Target, desulfoferrodoxin from Eubacteriales: MKQTLTFFRCAHCGAILSELRRGARPLCCGEPMCALTPNAAVASLDRHLPYVEIGGDQLTCRVGIEPHEMTEAHFIEWICLETVKGYQWKRMQLGEDAVPQAEFKIADDLPVACYAYCNLHGLWRTSI

Starting antibody Fv, heavy chain (HC) and light chain (LC): VH: QVQLQQSGAELVKPGASVKLSCKASGYKSNYYLTQWVKQRPGQGLEWIGEIFQKEELTNYNQKFKGKATLTVDTSSSTAYMQLSSLTSEDSAVYYCANKLKGLDYWGQGTTLTVSS VL: DVVMTQTPLSLPVSLGDQASISCRSSQSLLDSDGDNLLHWYLQKPGQSPKLLIYKVSKRASGVPDRFSGSGSGTDFTLKISRVEAEDLGVYFCSQSTDDPVTFGGGTKLEIK

Backbone model:
Amino acid sequence: MKQTLTFFRCAHCGAILSELRRGARPLCCGEPMCALTPNAAVASLDRHLPYVEIGGDQLTCRVGIEPHEMTEAHFIEWICLETVKGYQWKRMQLGEDAVPQAEFKIADDLPVACYAYCNLHGLWRTSI
Amino acid sequence: QVQLQQSGAELVKPGASVKLSCKASGYKSNYYLTQWVKQRPGQGLEWIGEIFQKEELTNYNQKFKGKATLTVDTSSSTAYMQLSSLTSEDSAVYYCANKLKGLDYWGQGTTLTVSS
Amino acid sequence: DVVMTQTPLSLPVSLGDQASISCRSSQSLLDSDGDNLLHWYLQKPGQSPKLLIYKVSKRASGVPDRFSGSGSGTDFTLKISRVEAEDLGVYFCSQSTDDPVTFGGGTKLEIK
Repeated sequence: MKQTLTFFRCAHCGAILSELRRGARPLCCGEPMCALTPNAAVASLDRHLPYVEIGGDQLTCRVGIEPHEMTEAHFIEWICLETVKGYQWKRMQLGEDAVPQAEFKIADDLPVACYAYCNLHGLWRTSI
Repeated sequence: QVQLQQSGAELVKPGASVKLSCKASGYKSNYYLTQWVKQRPGQGLEWIGEIFQKEELTNYNQKFKGKATLTVDTSSSTAYMQLSSLTSEDSAVYYCANKLKGLDYWGQGTTLTVSS
Repeated sequence: DVVMTQTPLSLPVSLGDQASISCRSSQSLLDSDGDNLLHWYLQKPGQSPKLLIYKVSKRASGVPDRFSGSGSGTDFTLKISRVEAEDLGVYFCSQSTDDPVTFGGGTKLEIK
């Protein structure tokens, strides 16, 4: 069975981890980390759901069909493309990324899902 | 190109439920974010909520939580809205629409009449 | 909820006249990417609404250039430079900057 990409978050310090191999639940700050459930928050879908476009060997993921805001109070921290063979992760930066968007090259691989992490509304996922 | 075909008019009794449908065709993308809008005569337009077909995710206007339930059938590209505990205030035309730049494509509307 | 106020409620015109419709929001519609998420729709008699203008001034596909939009922040205007019979109906403004999406009460464009 192909592994599903899973993210854990520490409720104390906010650290986010993902496992390269499944194991026991990670601990952080003396407590078990919380597995993030994608798409669990109640928030606008048109701004949070990763919108994916594929052209040739390139995939563009934009967070929201109406792009999500990028302010200190409310922004997309990162975008991650899950593929059959692995994943590609890209950090978003306030002041540099006015639109939360990432481009990925895919060679000898197949896309599975795109994830985005909102600092207020958590993890979002669109399957491909 | 994009077309939204809605189900026909409904005449129902107070207290009942009804399920309205919206079938999409002609999309170039697999990402359908279907919007639902209510229009009562003389009361303008009210946004009810949205549903993302691919993941069956919903987001509601707080005013319509408990009144409206949005679902999809991904195999037929059909979105549904169920309205429960119907009253005369629910008598309206209900539209589905697709969101791209704004509400770019609208269905033809479904008239719901709630009458004793 | 963001309140959208349209004026006038009714706008009688003669064909060929210029028409102007105002829309005011209870708070700024400016989004962090620099766009005001204010849209205009036309509902012709017996039809569903159709997108006319999005993001203040951008015309939807197939919309003639006699339609223009302007404004920023809380005050927005739709102008029709030369009204034709096919332009008659009810015009709605709408904002999508803040949830829930809200609409103005409508402006009926009709013949004198």

The site comprised the target's helical Leu45, Asp46 and Arg47, strands around Tyr51 and Thr126, and an acidic loop bearing Glu66 and Glu69. HC loops covered Leu45, Asp46 and the strands, while LC loops faced Arg47 and the glutamates. Numbering is sequential along each chain, and residues without an HC or LC label belong to the target.

All structures and binding outcomes were predictions, unsupported by experimental measurement. Each variant was built on and compared with the reference, the best design up to that point.

## Variant 1

Computed against the starting design, HC p.Leu57Phe was negative for binding. The leucine had rested against Asn39, Leu45 and Leu49, whereas phenylalanine yielded no reliable complex. The ring was probably too bulky for this space.

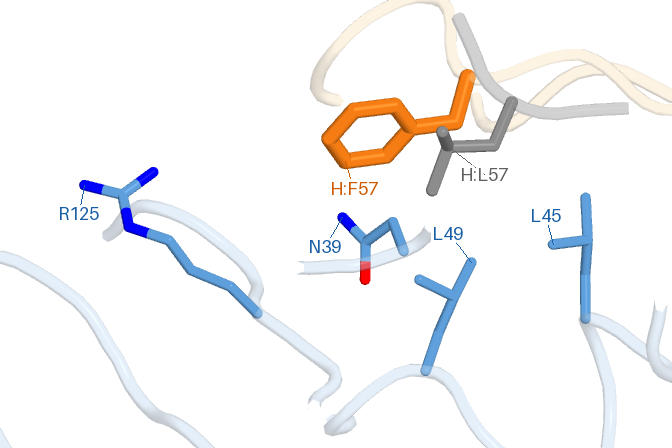
HC p.Leu57Phe beside Asn39, Leu45 and Leu49, with the old side chain gray, the new one orange and target residues blue. In every panel, a dashed line is a polar contact in that particular model; the text counts only contacts that most of the models share.

## Variant 2

With HC p.Asn59Asp, the complex was predicted to form about as readily, and the reference stood. Both side chains lay against Leu45. Contacts lost elsewhere, including the salt bridge from LC Lys55 to Glu66, carried no evident cost.

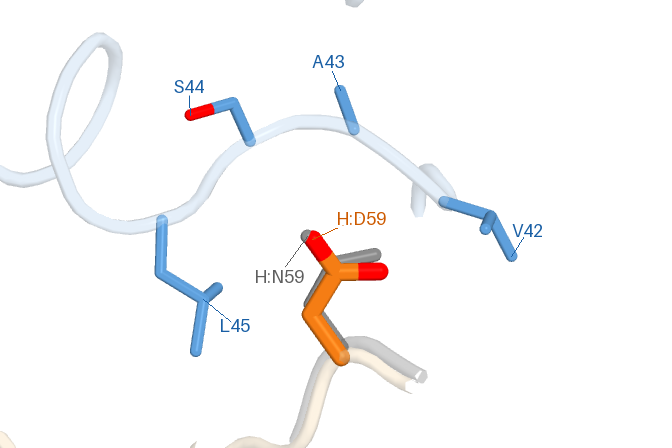
HC p.Asn59Asp near Ala43, Ser44 and Leu45.

## Variant 3

Predicted engagement of the target by the HC p.Glu55Thr variant waned. The glutamate had hydrogen-bonded to the backbone and side chain of Ser127; with threonine, the complex could not be placed reliably. A short, neutral side chain presumably could not replace the carboxylate.

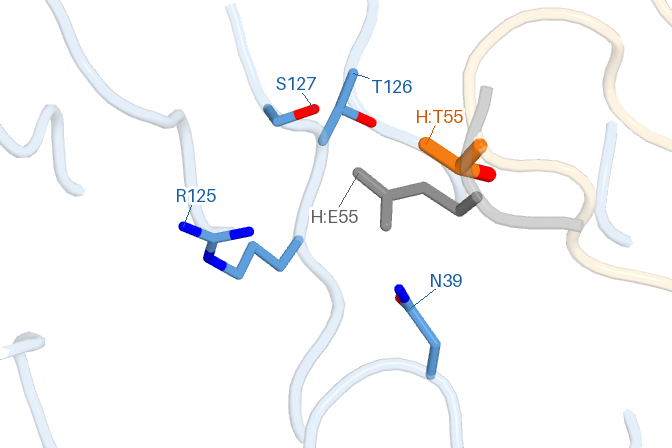
HC p.Glu55Thr near Thr126 and Ser127.

## Variant 4

Modelled binding under HC p.Leu57Val was improved, giving a new reference. Valine retained the contacts with Asn39, Leu45 and Leu49, while HC Lys54 reached Thr126 and LC Asp99 bonded to the Ser44 backbone. Taken with the phenylalanine result, this suggested that a compact side chain let the loop settle better.

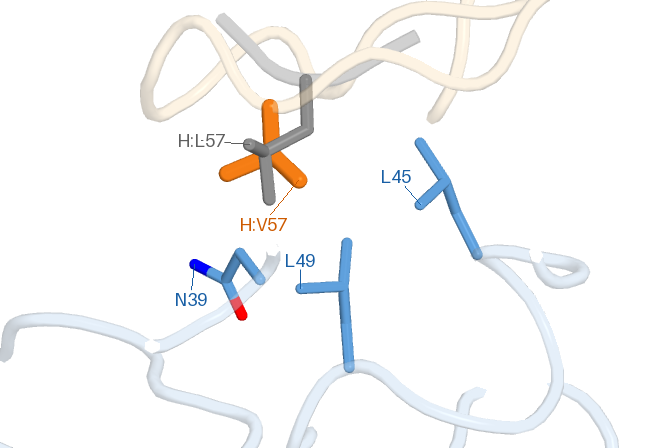
HC p.Leu57Val beside Asn39, Leu45 and Leu49.

## Variant 5

The notable point about HC p.Phe52His + p.Glu55Asn + p.Val57Leu was that it greatly weakened the predicted interaction. No dependable binding mode emerged. The combination put a polar ring where HC Phe52 had met Leu49 and Thr126, removed the carboxylate facing Ser127 and restored the less favored leucine, so the loss could not be assigned to one mutation.

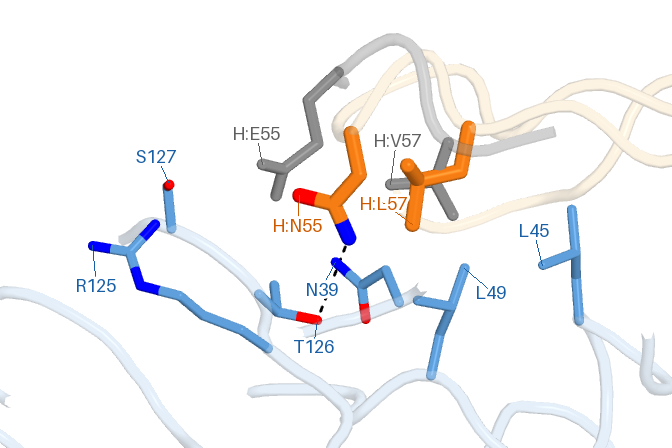
HC p.Val57Leu and p.Glu55Asn near Asn39, Leu45, Leu49 and Ser127.

## Variant 6

With HC p.Leu33Arg, the binder was predicted to hold the target far less firmly. The leucine had nestled among Leu45, Asp46 and Ile65, and arginine left the complex without a credible arrangement. Despite the nearby aspartate, this largely nonpolar spot apparently could not accommodate a long, charged side chain.

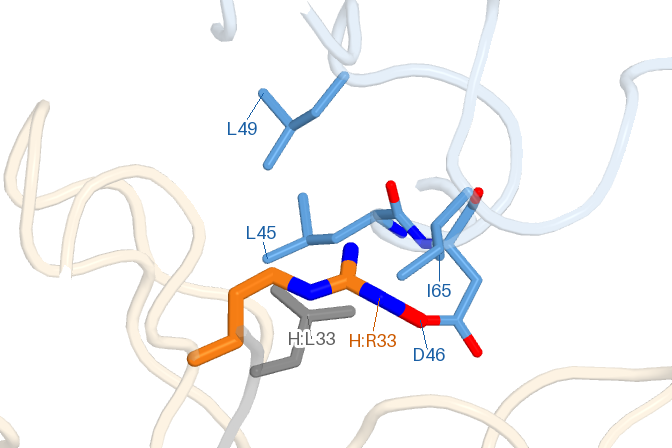
HC p.Leu33Arg among Leu45, Asp46 and Ile65.

## Variant 7

Computed against the reference, LC p.Thr97Tyr was positive for binding and was carried forward. The threonine had made no persistent contact, whereas the tyrosine bonded through its backbone to Arg47, and LC Ser32 regained a bond to the Met70 backbone. Backbone bonds do not require an aromatic ring, so the effect may have involved repositioning of the loop.

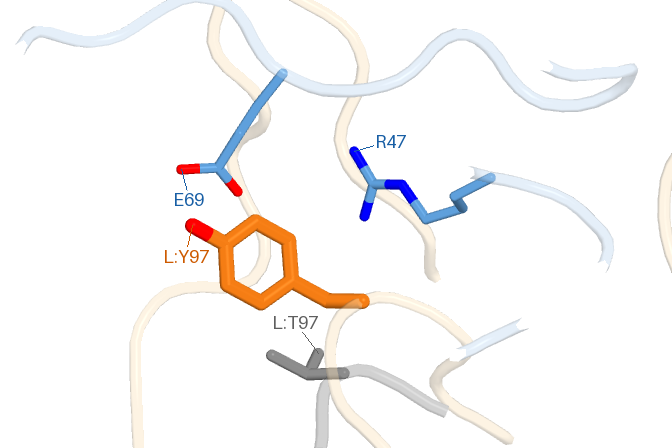
LC p.Thr97Tyr near Arg47 and Glu69.

## Variant 8

With HC p.Glu55Asp + HC p.Leu100Glu + LC p.Val56Ala, the complex was expected to form more readily, and all three mutations entered the reference. The shorter carboxylate of HC Asp55 kept the bonds to Ser127. HC position 100 still only grazed Ile65, and LC position 56 remained out of contact. Elsewhere, HC Tyr31 bonded to Thr126, HC Lys54 met Ile128 and HC Lys99 met Ile65. No single mutation could be credited.

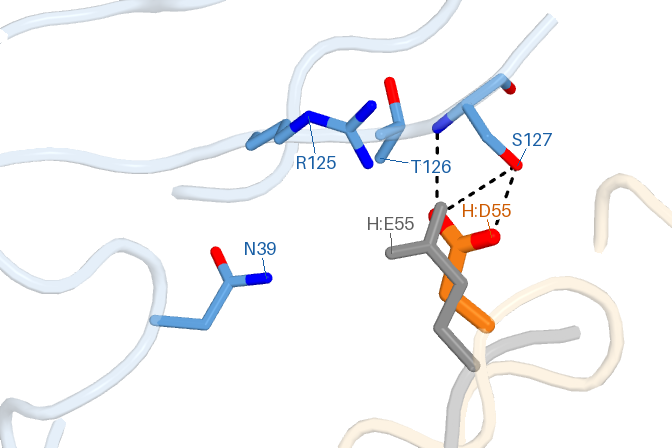
HC p.Glu55Asp near Thr126 and Ser127.

## Variant 9

Engagement by the HC p.Ser29Asn + LC p.Leu37Tyr variant declined in the prediction. HC position 29 lay off the interface with either residue. LC Leu37 had leaned on Glu66, and tyrosine added a hydrogen bond there and contact with Arg47. However, HC Tyr31 lost its bond to Thr126 and HC Lys99 left Ile65, possibly outweighing the local gain.

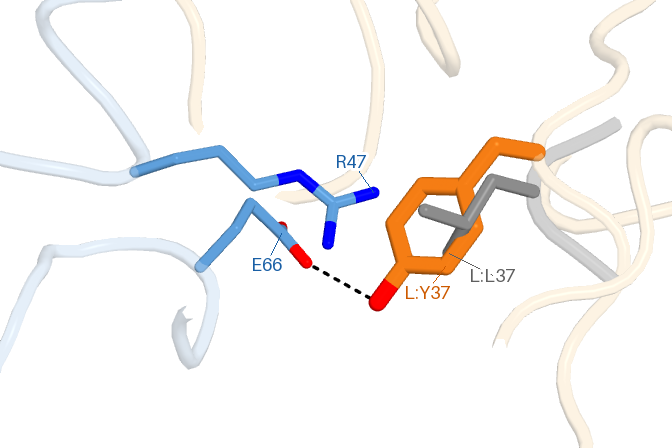
LC p.Leu37Tyr beside Arg47 and Glu66.

## Variant 10

Predicted binding under LC p.Leu37Tyr alone was impaired. The ring again extended to Arg47, this time without a hydrogen bond to Glu66. The same HC contacts disappeared, as did a salt bridge from HC Lys99 to Glu66. Tyrosine was thus sufficient for a loss, perhaps because its bulk shifted the Fv on the target.

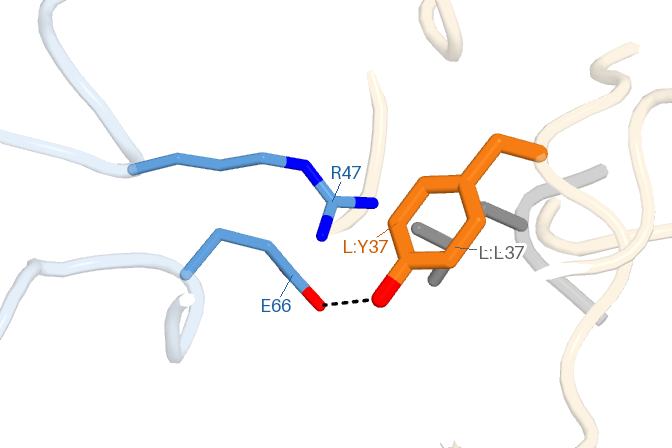
LC p.Leu37Tyr, as a single mutation, beside Arg47 and Glu66.

## Variant 11

The main finding for HC p.Leu33Ser + LC p.Ser32Glu + LC p.Asp99Tyr was a sharply weaker predicted interaction, with no trustworthy placement of the binder. Serine removed the nonpolar bulk against Leu45 and Ile65. Glutamate replaced a serine bonded to the Met70 backbone, bringing negative charge near Glu69, and tyrosine enlarged a residue that had only brushed Ser44. Any of these could have contributed.

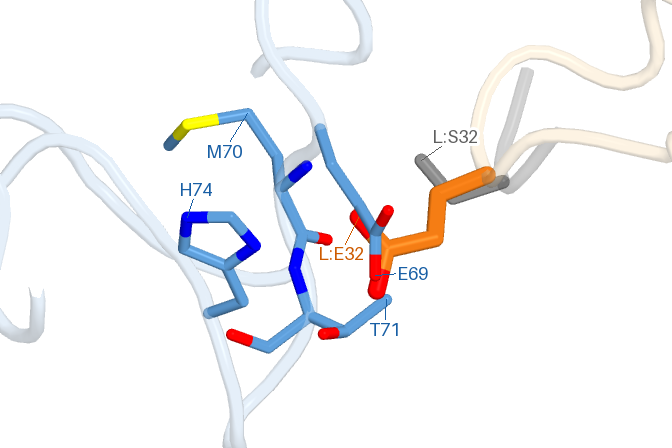
LC p.Ser32Glu near Glu69, Met70 and Thr71, with the variant overlaid on the reference pose.

## Variant 12

With HC p.Tyr31Glu + p.Val57Lys, the modelled binder held the target much less firmly. HC Tyr31 had covered Tyr51 and Val52 and bonded to Thr126 and the Ser127 backbone; glutamate scarcely reached the surface. The lysine kept valine's contacts, added Trp124 and bonded to the Asn39 and Ala41 backbones. Losing the aromatic ring seemed the likelier cause, although neither mutation was tested alone.

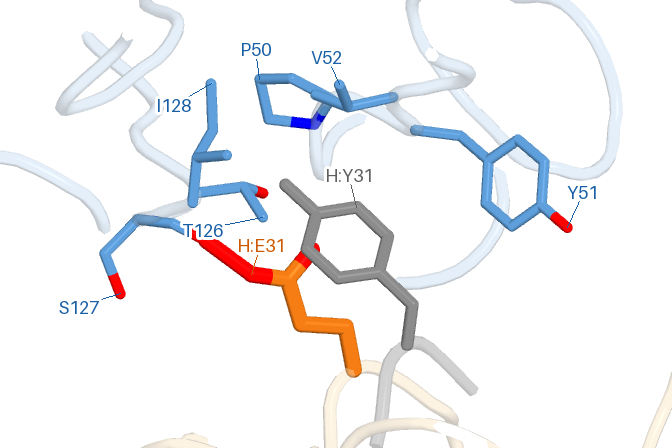
HC p.Tyr31Glu near Tyr51, Val52, Thr126 and Ser127.

## Variant 13

Computed against the reference, HC p.Phe52Leu + LC p.Leu37Tyr was strongly negative for binding. HC Leu52 retained Leu49 but no longer reached Thr126, and HC Tyr31 lost its Val52 contact and Thr126 bond. LC Tyr37 again bonded to Glu66. Because that tyrosine alone had caused a smaller predicted loss, removing the phenylalanine probably added to the penalty.

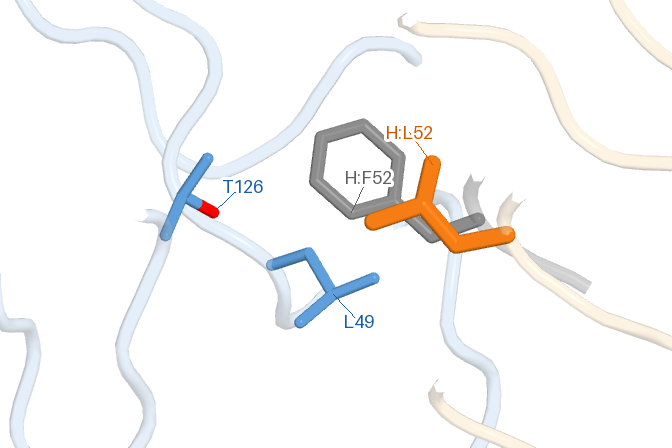
HC p.Phe52Leu beside Leu49 and Thr126.

## Variant 14

With LC p.Asp31Ser, the complex was expected to form about as readily, and the mutation was not retained. The aspartate had formed a salt bridge with Arg47 but sat near the like charges of Glu66 and Glu69. Serine hydrogen-bonded to Arg47 instead, while LC Ser32 and LC Tyr97 engaged Glu69. Lost attraction and relieved repulsion may have cancelled.

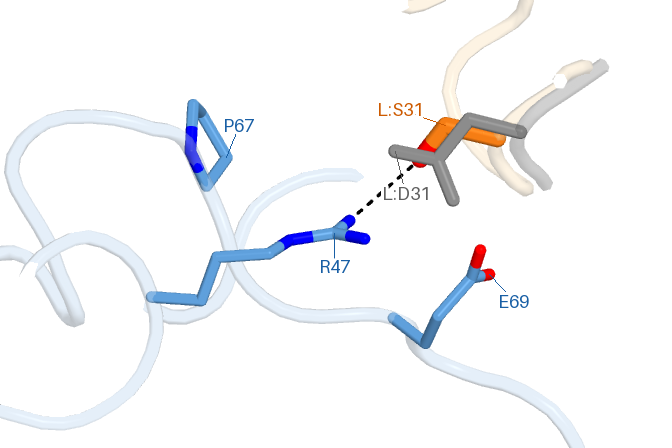
LC p.Asp31Ser near Arg47, Pro67 and Glu69.

## Variant 15

Predicted engagement by the LC p.Asp31Ser + p.Asp99Ala variant intensified, and it became the reference. LC Ser31 now bonded to both Arg47 and Glu69. LC Ala99 sat against Ser44, which the aspartate had only skimmed. Since the serine alone had made little difference, the alanine appeared to supply the gain in this background, plausibly by removing negative charge near Asp46.

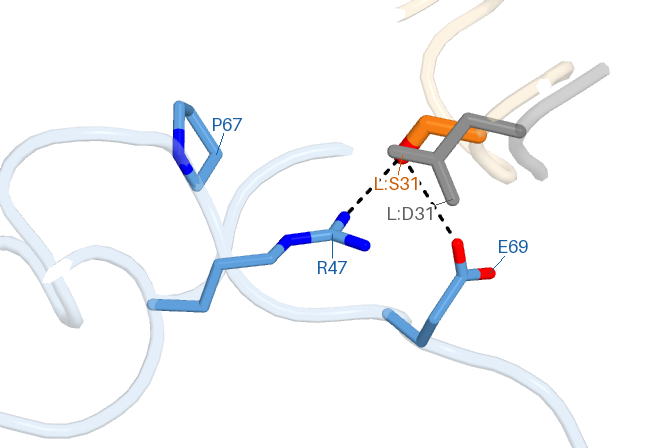
LC p.Asp31Ser, within the double mutant, near Arg47, Pro67 and Glu69.

## Variant 16

Modelled binding under LC p.Tyr97Leu was impaired. Leucine preserved the backbone bond to Arg47 but lost the tyrosine's packing and hydrogen bond with Glu69, to which LC Ser31 also ceased to bond. The ring and hydroxyl therefore seemed to matter beyond the backbone contact.

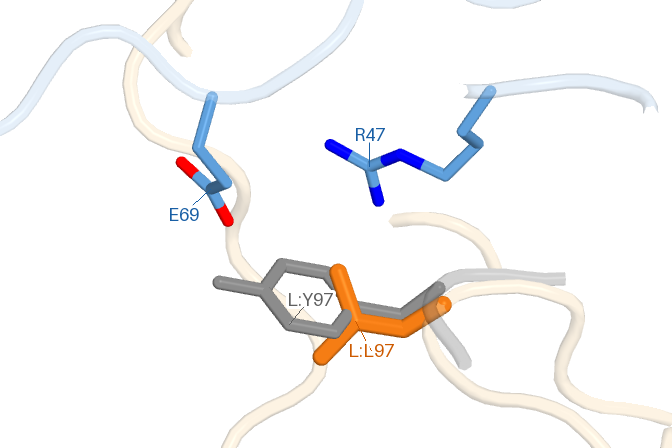
LC p.Tyr97Leu near Arg47 and Glu69.

## Final design and target preferences

Variant 15 was the best overall, with a confidently modelled interface and far better predicted binding than the start. It carried HC p.Glu55Asp + p.Leu57Val + p.Leu100Glu and LC p.Asp31Ser + p.Val56Ala + p.Thr97Tyr + p.Asp99Ala.

Final sequence: VH: QVQLQQSGAELVKPGASVKLSCKASGYKSNYYLTQWVKQRPGQGLEWIGEIFQKDEVTNYNQKFKGKATLTVDTSSSTAYMQLSSLTSEDSAVYYCANKEKGLDYWGQGTTLTVSS VL: DVVMTQTPLSLPVSLGDQASISCRSSQSLLSSDGDNLLHWYLQKPGQSPKLLIYKASKRASGVPDRFSGSGSGTDFTLKISRVEAEDLGVYFCSQSYDAPVTFGGGTKLEIK

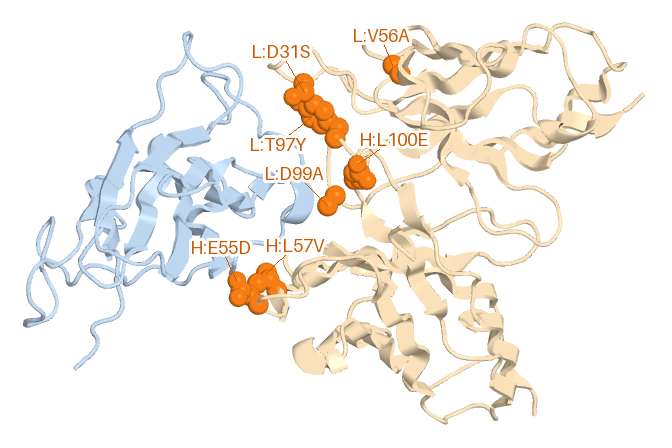
The final complex, with the target pale blue, the binder pale orange and side chains differing from the start as orange spheres.

The predictions favored nonpolar side chains of suitable size around Leu45, Leu49 and Ile65: leucine at HC 33, valine at HC 57 and probably phenylalanine at HC 52. The strands appeared to suit tyrosine at HC 31 and a carboxylate at HC 55 facing Ser127. HC Lys99 and LC Lys55 complemented the target's acidic residues, although neither was varied. Around Arg47 and Glu69, the models favored neutral hydrogen-bonding groups, namely tyrosine at LC 97 and serine at LC 31, the latter together with alanine at LC 99.

The predictions argued against arginine at HC 33, threonine at HC 55, leucine at LC 97 and aromatic bulk at HC 57 or LC 37, where added local contacts came with losses elsewhere in the interface.